Target, a DUF3908 family protein from Bacillus (possibly one domain of it): MITTEIDKRFEEIKNMVWSLAGSKALIFRNMMTYAKVVVPLENVQQIYAKNLYNRDDEVLREFYYFTEDDIYIIKSDDTDIKVQVVKKPEVKDIQLTIIDGHEEKVRLNIEFSNGVKMELSSLNDSNENWINSYRNDIMSIYKRYA

Starting design, a 73-residue minibinder: DEERQRLLKALKWALKKVKEAKSKGDPEDLGKYKDILDNLKKNYKEYVEDNGGVGDDELEALIKIIKSEFASQ

In silico complex, binder last:
């Protein structure tokens, strides 16, 4: 099935979220539950989990779901879960930063014409065990929009 | 009880994934699940504290099994 890899990735992210401790763990778990309701997961081609593997329990996690046409962004402030849909995104500016000598340390900044800004960082969003996986995800997203 | 069931499911999942990663011989995957084990140990410590210092034999056994999977690599 064409979505089998995405299903596995979603389950991996969900189980990592279920492992989290700290005062914000419940809202992150609820964000995964609501994704099943508000994101057309059968149409998702790429998932990015901002800050998921940062070892700071207090850093807010955000989940980006990329479909062919739209981007679904699920994030929180301290109390609410917000779902934002970037419909048919148009890139206004895109910048890939690669640290010379450290190919695993990449940052992608995208500004869409509707004013939405996205910052993806293999260093900040992950840790040494996950950084290569995050670099690969970021490079895939760069190729998607560049 | 709800928290216990969540921990139980997450530990079983983590054990499954560690065994899969060992059979594939992928050291990057093993590091990923070490992070998850570390989180689950923290969750279990909080669970015990919230439960008046009373541990759970099944949860502890799973944690020990997962730890032994890393030691045998």
């Amino acid at each position: 099935m064409i979505t089998t890899e995405i299903d596995k990735r979603f389950e991996e992210i969900k189980n990592m979220v279920w492992s989290l401790a700290g005062s914000k763990a419940l809202i992150f778990r609820n964000m995964m539950t609501y994704a099943k309701v508000v994101v057309p997961l059968e149409n998702v081609q790429q998932i990015y989990a901002k800050n998921l593997y940062n070892r700071d329990d207090e850093v807010l996690r955000e989940f980006y779901y990329f479909t062919e046409d739209d981007i679904y962004i699920i994030k929180s402030d301290d109390t609410d879960i917000k779902v934002q849909v970037v419909k048919k995104p148009e890139v206004k500016d895109i910048q890939l930063t690669i640290i010379d000598g450290h190919e695993e340390k990449v940052r992608l900044n995208i500004e869409f014409s509707n004013g939405v800004k996205m910052e993806l960082s293999s260093l900040n969003d992950s840790n040494e065990n996950w950084i290569n996986s995050y670099r690969n995800d970021i490079m895939s997203i760069y190729k998607r929009y560049a | 009880d709800e928290e216990r069931q969540r921990l139980l499911k997450a530990l079983k999942w983590a054990l499954k994934k560690v065994k899969e990663a060992k059979s594939k011989g992928d050291p990057e995957d093993l590091g990923k699940y070490k992070d998850i084990l570390d989180n689950l140990k923290k969750n279990y410590k909080e669970y015990v504290e919230d439960n008046g210092g009373v541990g759970d034999d099944e949860l502890e056994a799973l944690i020990k099994i997962i730890k032994s999977e890393f030691a045998s690599q």

The site spans the target's helical stretch from Glu12 to Ser19, the loop after it, and a patch around Arg55, Asn129 and Trp130. The binder's first helix lays Arg6 against target Trp18, and Trp13 against target Glu12 and Asn15. Its second helix runs from Gly31, beside target Asn129, to Asn43, beside target Ala21. Every structure and binding effect described here is a computational prediction, not a measurement.

Round 1 makes the replacements E3D and A10L in the first helix, and the design ranks far higher than the start. Binder position 3 only grazes target Arg29, whether it holds Glu or Asp. Ala10 has no steady partner, whereas Leu10 packs against target Asn15 and Trp18, although binder Asn39 loses its hydrogen bond to target Ser19. The added nonpolar contact is the likelier source of the gain, but neither replacement is tried alone. Both enter the running best.

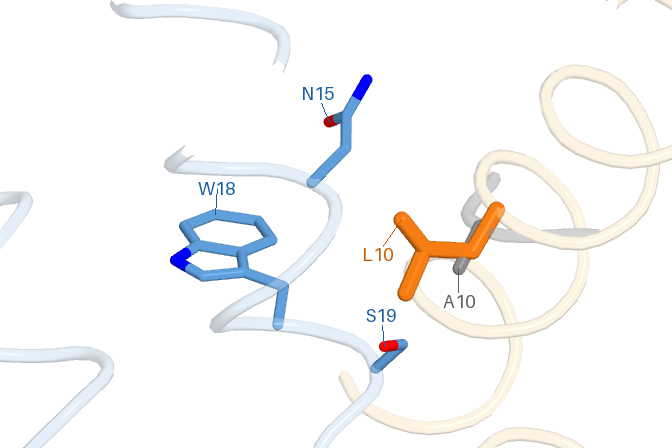
A10L beside target Asn15, Trp18 and Ser19, with the old side chain in gray, the new one in orange and target residues in blue. In every panel, a dashed line is a polar contact in that particular model; only those that persist from model to model count as bonds in the text.

Round 2 pairs N39L with E46Y in the second helix and comes out behind in the prediction. Leu39 keeps the packing of Asn39 on target Ser19 and adds target Met16. Glu46 rests on target Ala21 and hydrogen bonds to the Gly22 backbone, while Tyr46 only brushes Ala21. Losing that hold on the loop may outweigh the new packing, or leucine may be too bulky here. Neither is kept.

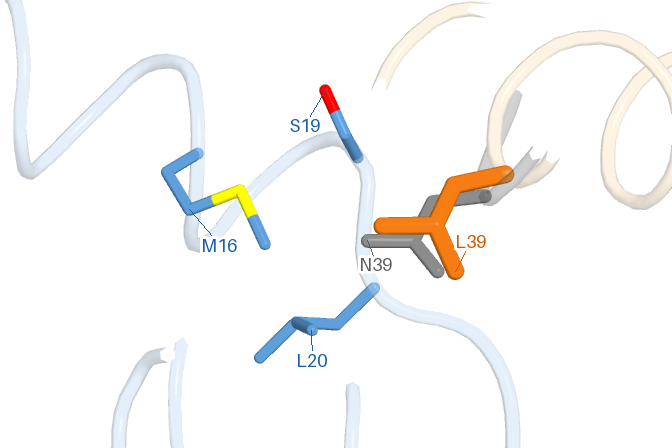
N39L with target Met16, Ser19 and Leu20.

In round 3, K32H leaves the score about level. Binder Lys32 lies on target Trp130 and hydrogen bonds to Ser133. His32 also lies on Trp130 but bonds to the target's Asn129 backbone, so one polar contact appears to substitute for another. The running best retains lysine.

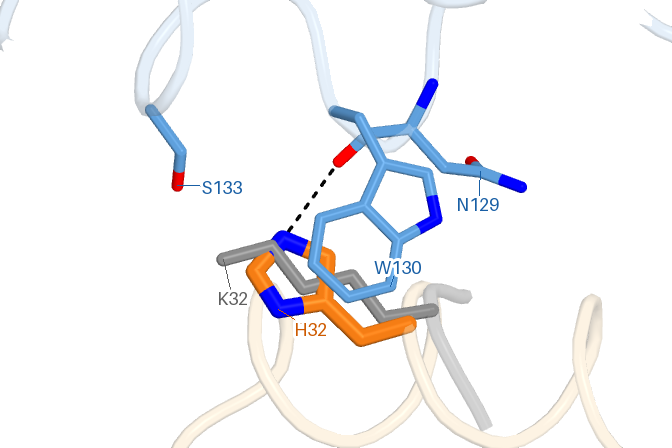
K32H with target Asn129, Trp130 and Ser133.

Round 4 combines K32W and D35M, which are predicted to be severely damaging. The binder can no longer be placed with confidence, so there are no new contacts to interpret. Besides giving up the contacts of Lys32, the pair removes Asp35, which forms a salt bridge with target Arg55 and hydrogen bonds to Asn127, Asn129 and Trp130. Methionine cannot replicate that charged network, a plausible cause of the loss. Both are dropped.

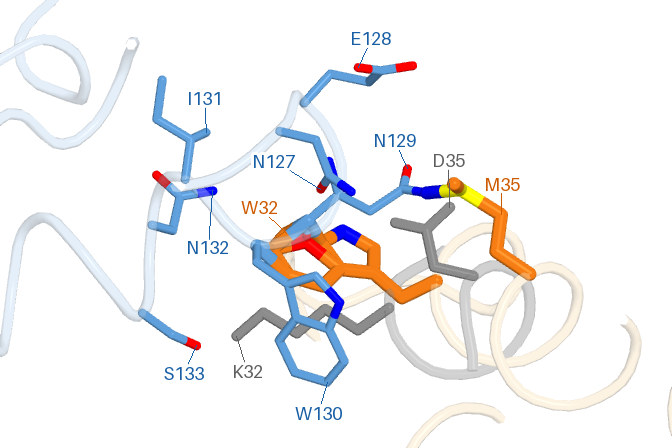
K32W and D35M beside the target stretch from Asn127 to Ser133.

With G31L and L40H, round 5 ranks far lower and is discarded. No reliable binding arrangement emerges. In the running best, the backbone of Gly31 hydrogen bonds to target Asn129, and Leu40 packs on target Ser19. A side chain at 31 could obstruct that close approach, and a polar ring at 40 could disturb the packing, but the two effects cannot be separated.

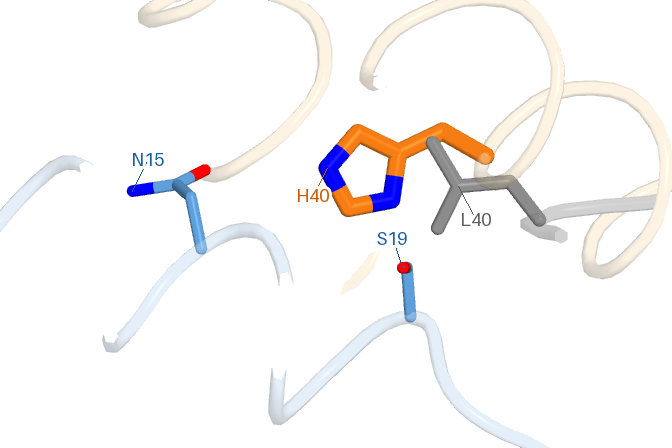
L40H with target Asn15 and Ser19.

Round 6 introduces K32S and K42P, computed to be strongly unfavorable. The modelled placement of the binder is again uncertain. Serine is probably too short to cover target Trp130 as Lys32 does. Proline removes the salt bridge from Lys42 to target Asp57 and, lacking a backbone amide hydrogen, tends to break helices. The running best is unchanged.

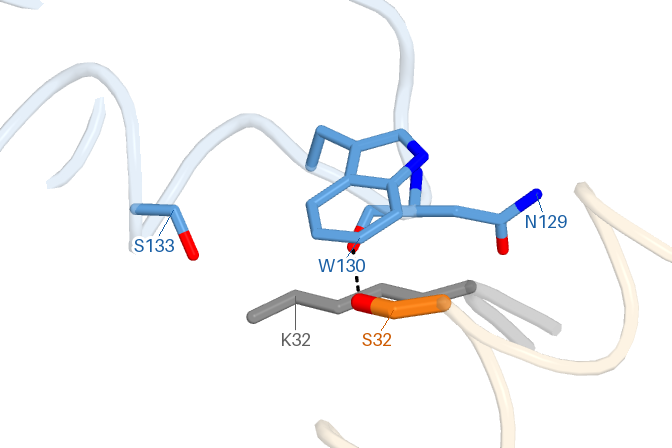
K32S with target Asn129, Trp130 and Ser133.

The single replacement of round 7, I36W, is inferior by the score. Ile36 packs on target Met16 and Trp130. Trp36 keeps Trp130, reaches target Glu12 and hydrogen bonds to Tyr53, while binder Lys32 gains a backbone hydrogen bond to Trp130. The Met16 contact disappears, however, which suggests that the broad indole fits this spot poorly despite its new partners. Isoleucine stays.

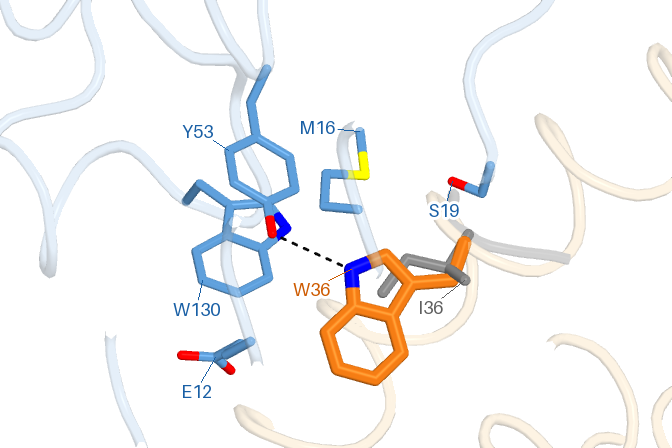
I36W among target Glu12, Met16, Ser19, Tyr53 and Trp130.

Round 8 tries N43S, and the design comes out ahead in the prediction. Asn43 hydrogen bonds to the backbone of target Ser19 and Leu20, whereas Ser43 in this model bonds only to that of Ser19. The contacts alone do not explain the gain, though a small hydroxyl side chain may sit more easily against the loop. Ser43 joins the running best.

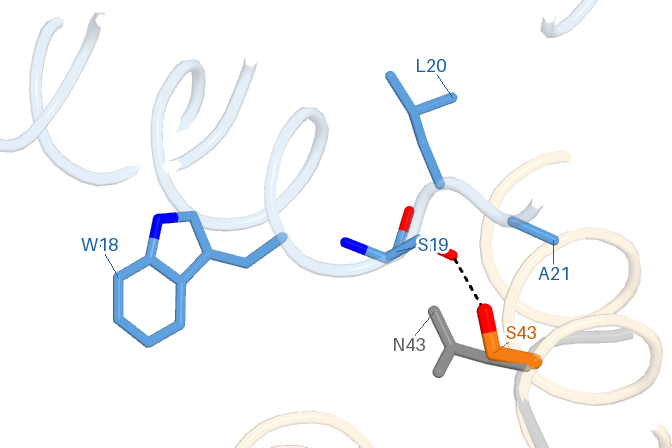
N43S with target Trp18, Ser19, Leu20 and Ala21.

Round 9, with K32V and K42Y, ranks much lower. Val32 still touches target Trp130 but lacks the lysine's packing on Asn129 and hydrogen bond to Ser133. Tyr42 gives up the salt bridge to target Asp57 and hardly reaches Ala21. Valine is also a poor helix former, so lost contacts and a less stable helix could both contribute. Neither is carried forward.

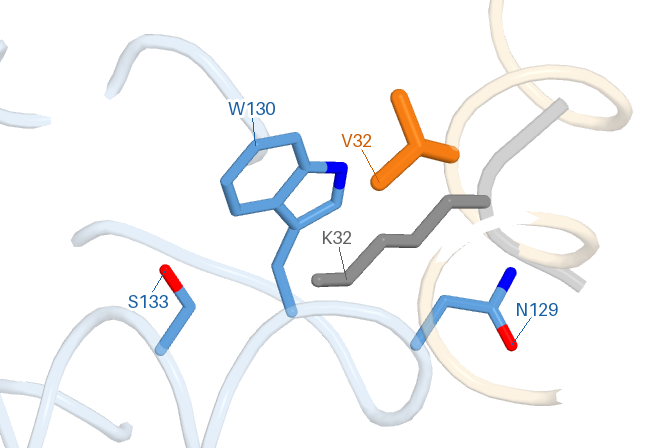
K32V with target Asn129, Trp130 and Ser133.

E28H and D35E, in round 10, are computed to be unfavorable. His28 finds no steady partner, where Glu28 hydrogen bonds to target Asn132. Glu35 preserves the salt bridge to target Arg55 and the bonds to Asn127 and Asn129, but loses the bond to Trp130 and the packing on Asn129. Although binder Ile36 picks up contact with Trp130, the longer acid seems to match this polar patch less exactly. The pair is set aside, with its cost not assignable to either one.

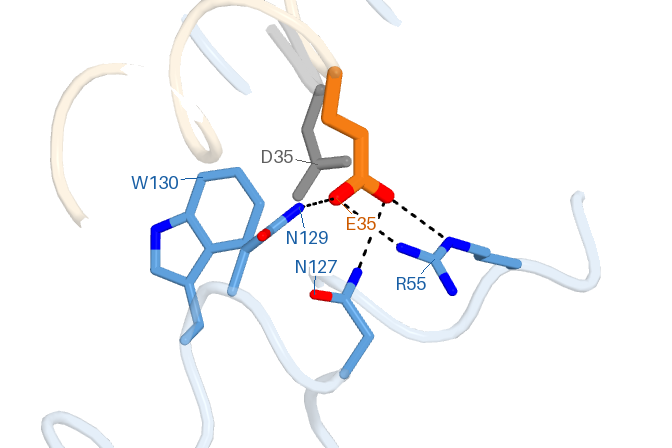
D35E with target Arg55, Asn127, Asn129 and Trp130.

In round 11, E46R ranks below the running best. Arg46 hydrogen bonds to the backbone of target Ala21, but gives up the glutamate's packing on Ala21 and its bond to the Gly22 backbone. Tyrosine loses the Gly22 bond as well, so this loop probably suits a carboxylate, which can accept a hydrogen bond from a backbone amide. Glu46 remains.

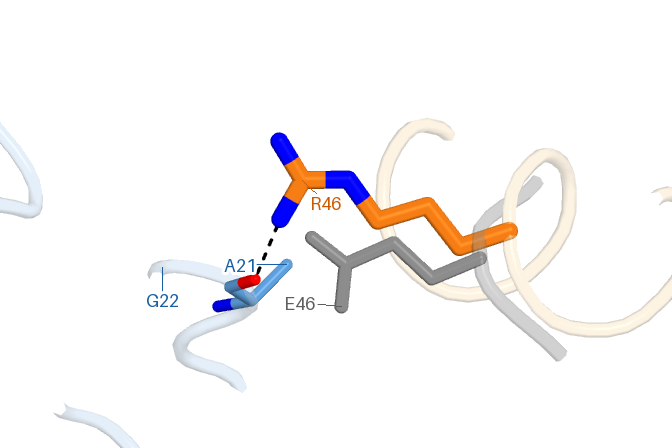
E46R with target Ala21 and Gly22.

Round 12 shortens an acid with E28D, which is predicted to be tolerated, with essentially no change. Asp28 has no steady target contact, so the hydrogen bond from Glu28 to target Asn132 appears to be worth little. The running best keeps glutamate.

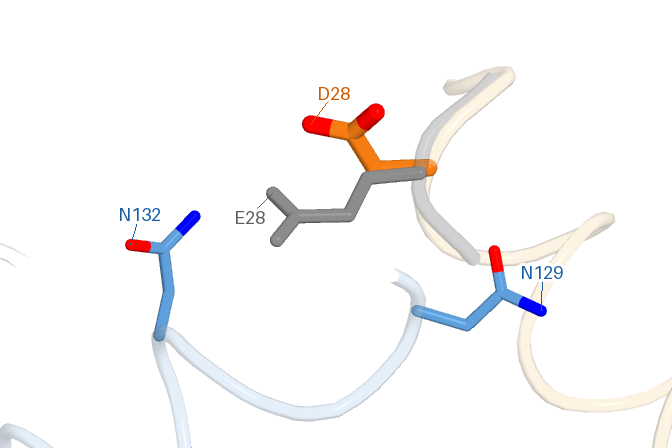
E28D with target Asn129 and Asn132.

Round 13 brings I36Y and K42M, and the result is superior by the score. Tyr36 keeps the isoleucine's contact with target Met16, adds packing on Asn15 and Trp130, and hydrogen bonds to Tyr53 and the Glu12 backbone. Binder Lys32 gains a backbone bond to Trp130. Met42 surrenders the salt bridge to target Asp57 and only skims Ala21. Unlike tryptophan, tyrosine reaches new polar partners without leaving Met16, which may explain the gain, though Met42 could share in it. Both pass into the running best.

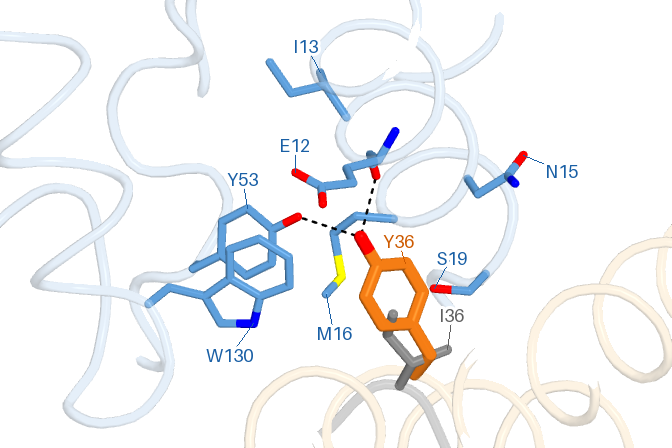
I36Y among target Glu12, Asn15, Met16, Tyr53 and Trp130.

The replacement in round 14, E28L, comes out behind in the prediction. Glu28 now only grazes target Asn132, and Leu28 only grazes Asn129. The larger changes lie elsewhere: binder Lys32 loses its hydrogen bonds to target Trp130 and Ser133, and binder Trp13 leaves target Glu11. A nonpolar residue at this polar edge may shift the binder slightly. It is not kept.

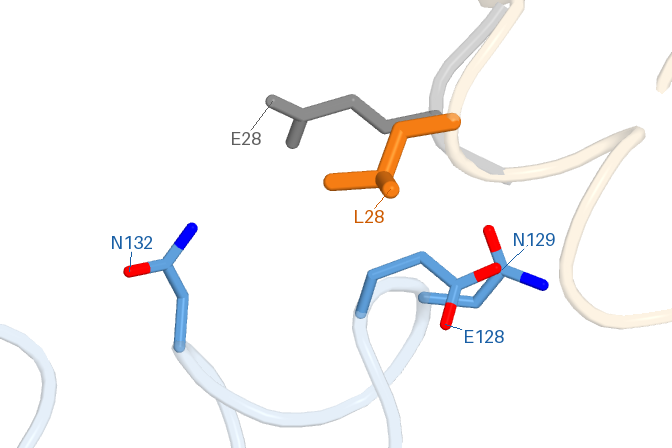
E28L with target Glu128, Asn129 and Asn132.

Round 15 combines K32H with the reversion M42K and ranks lower. Lys42 regains the salt bridge to target Asp57. His32 stays on target Trp130 but trades the bonds to Trp130 and Ser133 for one to the Asn129 backbone. Binder Tyr36 gains packing on target Ser19 yet loses its hydrogen bonds to Glu12 and Tyr53, and binder Trp13 slips off Glu11. Since K32H is neutral in round 3, either histidine suits the Tyr36 background less well or Met42 is itself useful. Lys32 and Met42 stay.

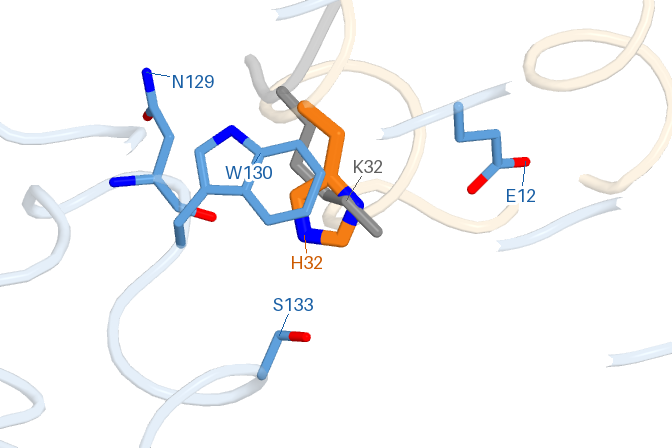
K32H with target Glu12, Asn129, Trp130 and Ser133.

Round 16 makes D29K and N39A, together predicted to be advantageous. Binder position 29 has no steady target contact before or after. Ala39 packs on target Ser19 without the hydrogen bond that Asn39 makes in the running best. Binder Leu10 also loses contact with Ser19, and Lys32 its backbone bond to Trp130. The contacts do not account for the gain, which might come from alanine's small size and helix preference or from the changed surface charge. Both are carried forward.

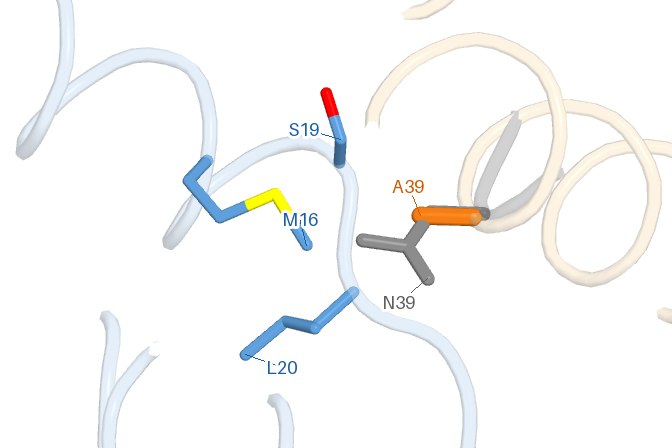
N39A with target Met16, Ser19 and Leu20.

In round 17, R6N and the reversion A39N are computed to be strongly unfavorable. Asn6 retains the arginine's packing on target Trp18 and hydrogen bond to its backbone, and avoids the like charge near target Arg29. Asn39 recovers its bond to target Ser19, and binder Leu10 touches Ser19 again. These contacts give no reason for so large a drop. Arginine's long side chain may cover the indole better, and asparagine is a weak helix former at either position. Neither replacement is adopted.

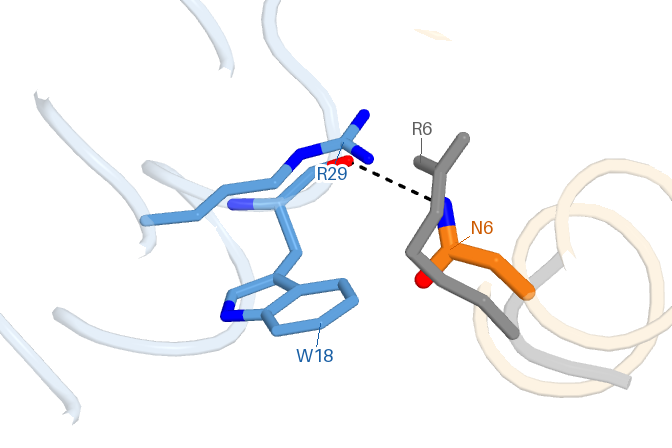
R6N with target Trp18 and Arg29.

The best design overall comes from round 16 and carries E3D, A10L, D29K, I36Y, N39A, K42M and N43S. It ranks far above the start, and its interface is predicted with confidence.

Final design: DEDRQRLLKLLKWALKKVKEAKSKGDPEKLGKYKDYLDALKMSYKEYVEDNGGVGDDELEALIKIIKSEFASQ

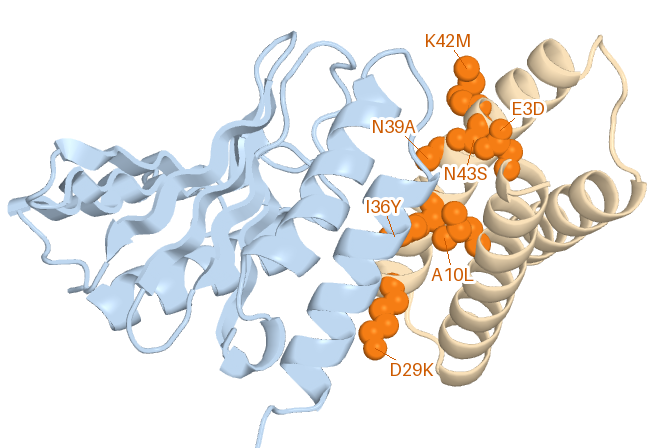
The final complex, with the target in pale blue, the binder in pale orange and the side chains that differ from the start as orange spheres.

The predictions favor a binder that covers the target's Asn15 and Trp18 with substantial side chains from its first helix, here Arg6, Leu10 and Trp13. On the second helix, they favor Asp35 for the polar patch at target Arg55, Asn127, Asn129 and Trp130, flanked by Gly31 and by Lys32 lying on Trp130. Position 36 does best with tyrosine, which packs on target Met16 while bonding to Glu12 and Tyr53. Around target Ser19, the preference is for small residues at 39 and 43, alanine and serine, alongside Leu40, with Glu46 holding the loop at Ala21 and Gly22. The salt bridge from position 42 to target Asp57 appears dispensable.

The clearest replacements to avoid, each unfavorable alone in the predictions, are tryptophan at 36, arginine at 46 and leucine at 28. Evidence from paired replacements, which is less certain, also argues against altering Arg6, Gly31, Asp35 or Leu40, placing tryptophan, serine or valine at 32, or putting proline in the second helix.